# Variants of a minibinder against ribosomal protein bS16

The target is small ribosomal subunit protein bS16 from Azobacteroides pseudotrichonymphae genomovar. CFP2: MATKIRLQRHGRKGYAFYHIVIADSRAPRNGNFIERIGFYNPNTNPATINLKFERALYWLNVGAQPTDTARNILSCEGIFLKKHLLEGINKGVLSEADAKSKFEAWKNVKRIAIQNEINKIYEQQRIVNKAKLESERVVNQTKTKVLAQKEKLLKEENNTPLPSE

The starting design is a 93-residue helical minibinder: MRRRFERLFRRLRELEDFKKIKKYLKKLKKAFENADLKEANLVLQRLYRRFGEDEAVADFTEAMMEELAENADNFEEFAKEIAEIFEEELAKA

The two are predicted to dock like this:
């Protein structure tokens, strides 16, 4: 009997949201599960991943098999690195302090990389929004001028004497 | 949905950092009032990136992102309902 770590799809067509679940391999993909250990939201940029780290680590240690997509998420979140470091402690090749330091260093590099990506996306959006606001300002000024001219012309028509036709 | 978020907001209010988190919740409420799905997702992502190691914040963010995805087809109506919930919950001490 195989236990899987896999994604369970939610949300509407074209707007997916995924739970990361522990399930029996025989269970339907969107059926019953043993435990929900996180989520994956592809609708943000960059995608948002949440993982209950210690629960994922536990299930891996007891032999749960991730699907390919779940494995990629677990790798990105550092689960396999932590598992490797803990194995090094058990073998006596790493101290707990060394393992902790290595993992925290990895987390910091990852955090900075993600923050840099978010800042880059935000700056690009700020530039686009600034250009959009300027374009809208010009359009609104043009519309205001057109409306004012139309109102002025309407006032002139109302004050114009009717032709003796 | 109301009862789920009432419980989630209660957990958030108990956090030491709630004053800072509240700033994000107010921005999120405004995004919902404007029916701005992109802004709502952005604010949620920033909230999660800053405070998501806290389980209450992670649970709130998961619930909100899930509800956004489940209601993407009728987002304008959803945004009105969720903004009302935010207004009520943010008014609580």

The site centers on target strands carrying F17, H19, R36, F39, T48 and N50. Beside them lie a loop with G11, R12 and Y15, another with T44 and P46, and a helical stretch with I114, I118 and Q125. The binder meets this surface mainly through helices 3 and 4.

All structures and binding effects here are computed estimates that only experiments could confirm. Each step is made on, and compared with, the working design, the best variant so far.

1. E62I with M65H is computed to be strongly unfavorable. In the starting design, E62 on helix 4 forms a salt bridge with target R36, while neighboring M65 lies against target F17, F39, N41 and T48. A rigid, polar histidine may suit that partly aromatic patch poorly, but the variant cannot be placed reliably and neither edit can be blamed alone. Both are dropped.

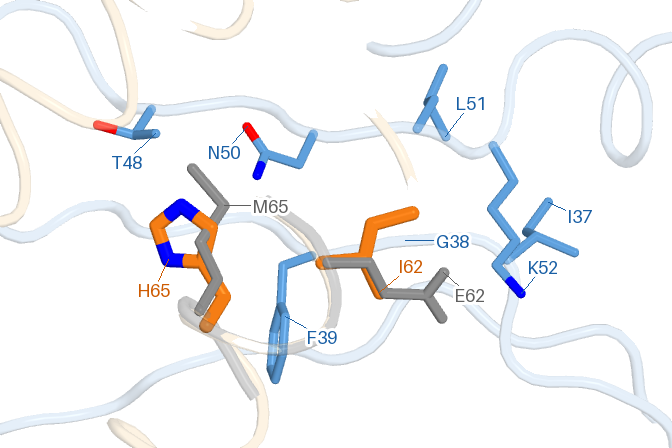
M65H and E62I near target F39, T48 and N50, with the old binder laid onto the new pose (old side chains gray, new ones orange, target residues blue). Each close-up shows one of several predicted models, with close polar atoms joined by dashes; the discussion ignores those that don't recur across predictions.

2. With Q45S, T61Y and E62I, predicted binding is reduced. On helix 3, the short S45 loses glutamine's hydrogen bond to the target P46 backbone, while I62 cannot pair with target R36. Y61 on helix 4 reaches target F39, T48 and N41, but binder M65 loses F39 and N41, suggesting that the ring displaces existing packing. The starting design stays.

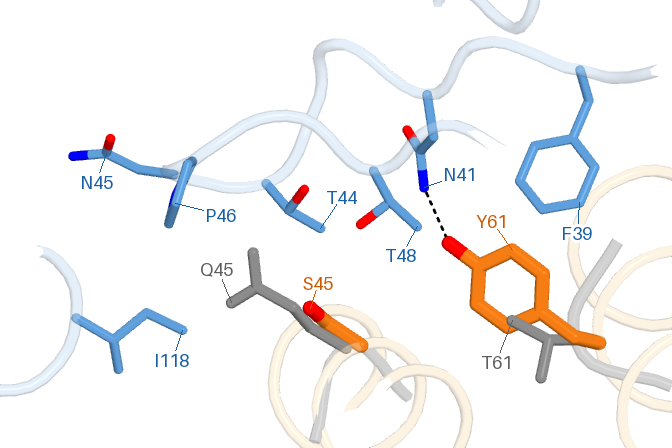
Q45S and T61Y with target F39, N41, T44, P46 and T48.

3. A58Q is strongly favored by the calculation and enters the working design. Like alanine, glutamine at this helix 4 position only grazes target F39 and N50, so its own contacts do not explain the gain. Elsewhere, binder E62 gains packing and a hydrogen bond with target H19, and binder Q45 reaches target I118, perhaps reflecting a small shift in how the helices sit.

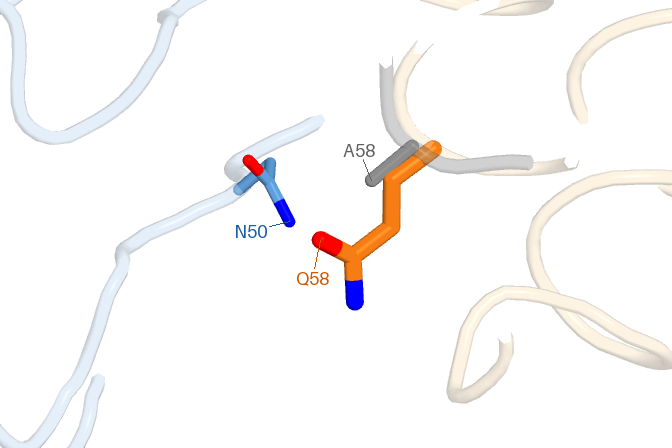
A58Q beside target N50.

4. K38S, R49W and A69Y together reduce predicted binding sharply and are discarded. Beforehand, K38 and R49 on helix 3 rest against the target helix, at Q125 and at I114 and I118 respectively. A69 on helix 4 touches target Y15 and makes a backbone hydrogen bond with target R12. So close an approach may leave no room for tyrosine, though the new complex is too uncertain to tell.

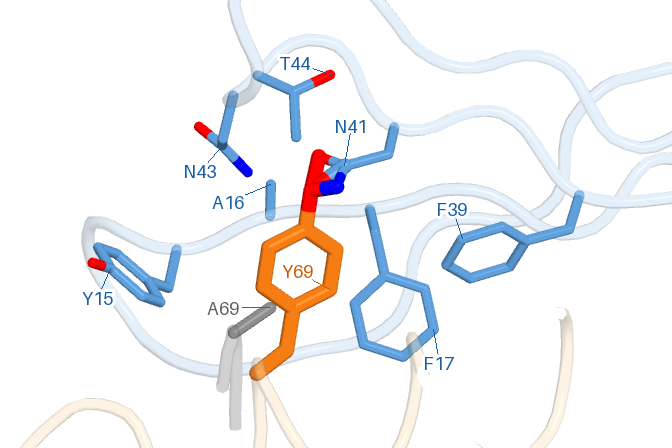
A69Y among target Y15, F17, F39 and N41.

5. The combination of E39S, E66V and E70Y is heavily disfavored by the calculation and set aside. E39 on helix 3 only brushes target Q125, but on helix 4, E66 leans on target F17 and E70 hydrogen-bonds to the target loop at G11 and R12. The helix 4 edits therefore seem the likelier cause, although no dependable binding mode emerges.

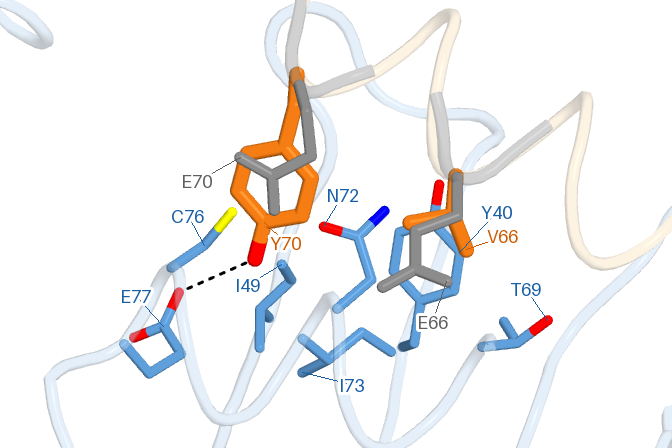
E70Y and E66V near target Y40, I49, N72 and I73, with the old binder laid onto the new pose.

6. Predicted binding is greatly reduced by K38S, R49S and D73W, and none is kept. The serines remove long side chains that reach target Q125, I114 and I118, while tryptophan replaces a loop aspartate lying against positively charged target R12. The new geometry is unreliable. Losing the hydrocarbon stem of binder R49 could matter here and in step 4, but both variants also carry K38S.

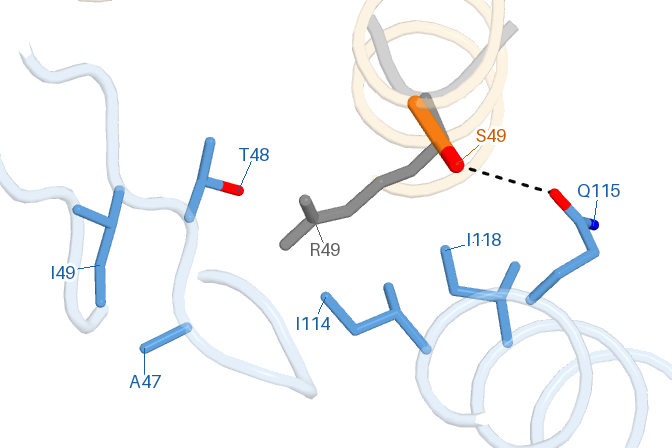
R49S with target A47, I114, Q115 and I118.

7. Q58A with T61V is computed to be favorable, and both carry forward. These helix 4 positions remain at the fringe of target F39, with no change in contacts to explain the result. Since position 58 is alanine again, the working design differs from the start only by T61V, which isolates that edit as helpful. Replacing a hydroxyl with a methyl plausibly suits the nearby phenyl ring.

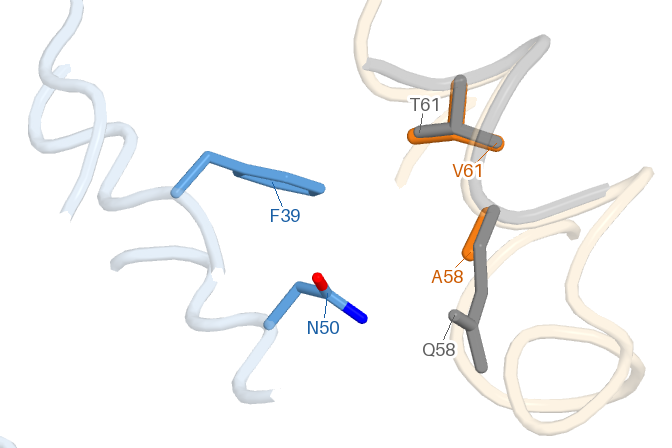
Q58A and T61V beside target F39 and N50.

8. The calculation strongly disfavors E39Y, E62L and E66W, so the working design stands. Binder E39 has no stable partner, whereas E62 and E66 both contact target F17 and hydrogen-bond to target H19, and E62 also pairs with target R36. Leucine and tryptophan cannot accept those bonds, and tryptophan adds considerable bulk. Without a trustworthy model of the variant, these remain possible causes.

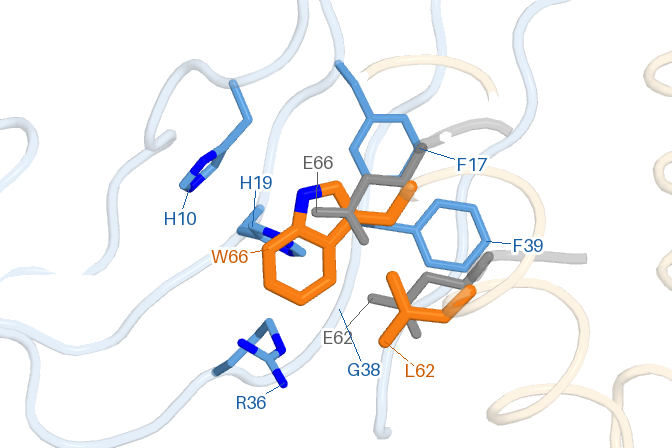
E62L and E66W with target F17, H19, R36 and F39.

9. K38Q, A58S and E62M leave predicted binding essentially unchanged and are not adopted. Q38 hydrogen-bonds to target Q125, and S58 stays peripheral. M62 gives up glutamate's polar bonds but spreads over target F17, H19, R36 and F39. Its flexible chain may fit where branched isoleucine and leucine do not, though gains elsewhere, including a salt bridge from binder D73 to target R12, could also compensate.

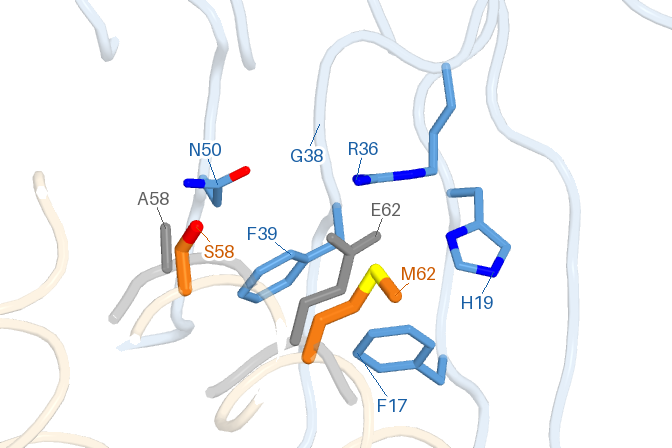
E62M and A58S with target F17, H19, R36, F39 and N50.

10. Pairing N41S with E66Y is computed to be unfavorable, and neither is retained. On helix 3, S41 keeps the hydrogen bond to target Y15 but no longer reaches target T44. Y66 covers target H10, F17 and H19 without the hydrogen bond to H19, and binder E62 loses its packing on F17 and H19. As in step 2, a new ring may be crowding a neighbor.

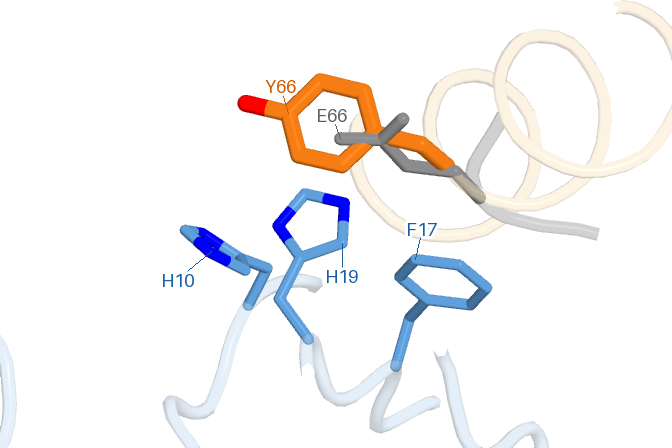
E66Y against target H10, F17 and H19.

11. With K27E, L37K and Y48V, predicted binding is improved, and all three join the working design. Position 27 on helix 2 has no lasting target contact, and K37 on helix 3 lies against target Y15 as leucine did. Further along helix 3, V48 gives up tyrosine's hydrogen bonds to target I49 and N50 and sits against F39 and N50. Binder V61 now packs against target F39 and the binder G52 backbone bonds to target N50, although E62 loses its salt bridge. The smaller valine may allow a closer fit, but it is not tested alone.

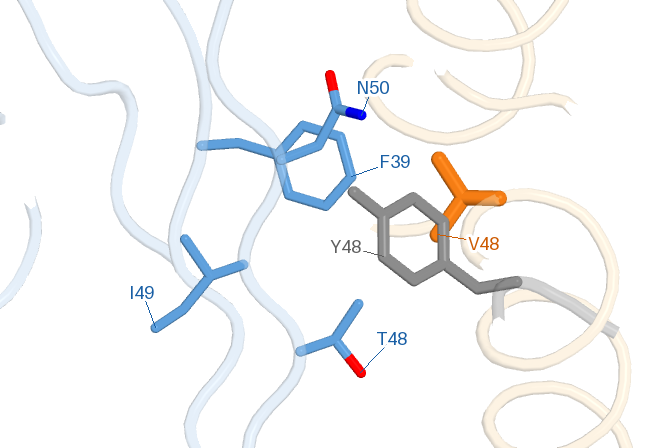
Y48V with target F39, T48, I49 and N50.

12. E55Y is computed to be about neutral and is left out. On helix 4, tyrosine rests against target K52, which glutamate hardly reached, while binder R49 loses a hydrogen bond to target Q115. Extra packing at this edge appears to bring little net benefit.

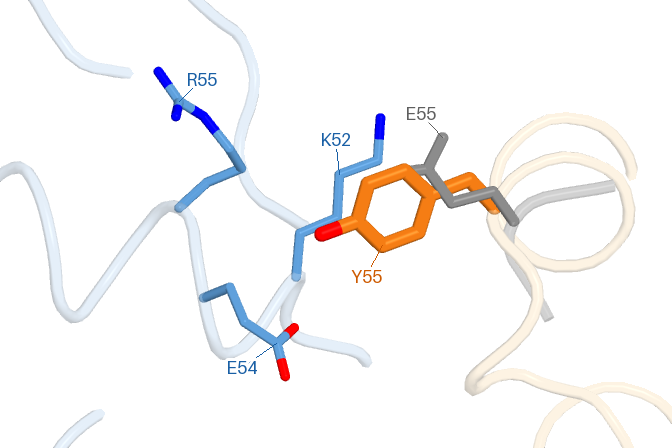
E55Y near target K52, E54 and R55.

13. G52T, E70Y and A72Y are disfavored by the calculation and go no further. In the binder's loops, T52 preserves the backbone bond to target N50, and Y72 touches target R12 as well as Y15. Y70 hydrogen-bonds to target H10 but loses the bonds to G11 and R12, while binder K37 and L68 lose contact with target Y15. The added rings may disturb the fit around this target loop.

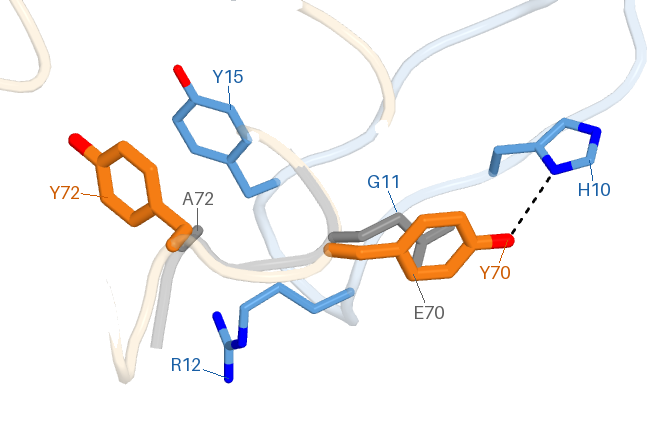
E70Y and A72Y with target H10, G11, R12 and Y15.

14. After E70S, predicted binding is about the same, so E70 stays. Serine loses the contacts with target H10 and G11 but keeps the backbone hydrogen bond to R12. Elsewhere, binder E62 regains its salt bridge with target R36, while binder V61 loses its packing on target F39. The backbone at position 70 may matter more than the glutamate side chain.

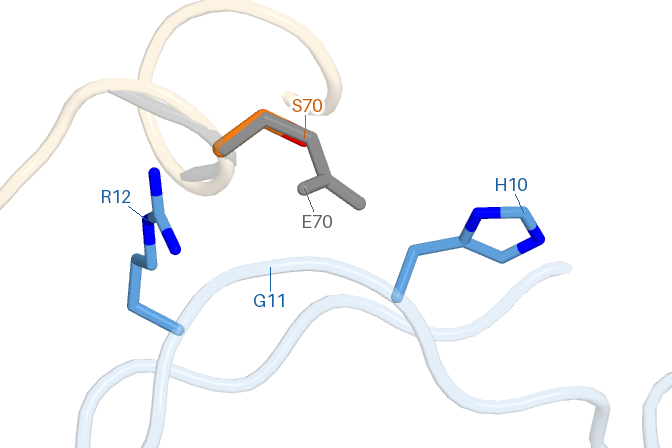
E70S beside target H10, G11 and R12.

The best design overall comes from step 11, carries K27E, L37K, Y48V and T61V, and is predicted to bind far better than the start: MRRRFERLFRRLRELEDFKKIKKYLKELKKAFENADKKEANLVLQRLVRRFGEDEAVADFVEAMMEELAENADNFEEFAKEIAEIFEEELAKA

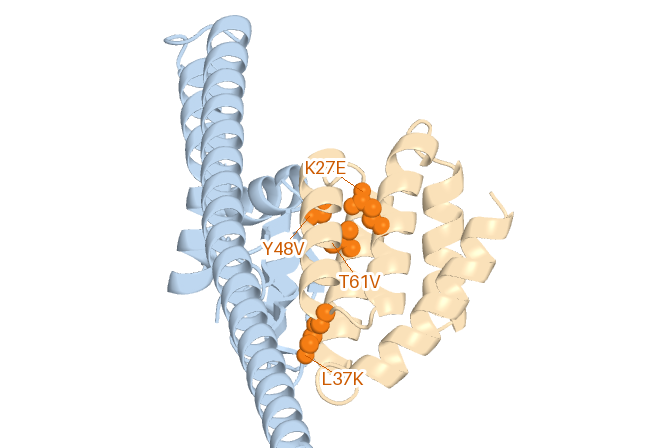
The final complex, with the target pale blue, the binder pale orange and side chains that differ from the start as orange spheres.

The predictions favor modest nonpolar side chains around target F39: valine at binder positions 48 and 61, with the clearest evidence for 61, alongside M65. Facing target F17 and H19, they favor E62 and E66, which both pack and hydrogen-bond. The salt bridge to target R36 appears dispensable, and methionine at 62 is tolerated in the combination tried.

Around this core, the favored design keeps binder N41 and Q45 for hydrogen bonds to the target loops, a long R49 against target I114 and I118, and small A69 and A72 beside target Y15, with backbone bonds from positions 69 and 70 to target R12. The predictions argue against aromatic residues at binder positions 49, 61, 66, 69, 70 and 72, and branched hydrophobic residues at 62, though each was tried only alongside other edits.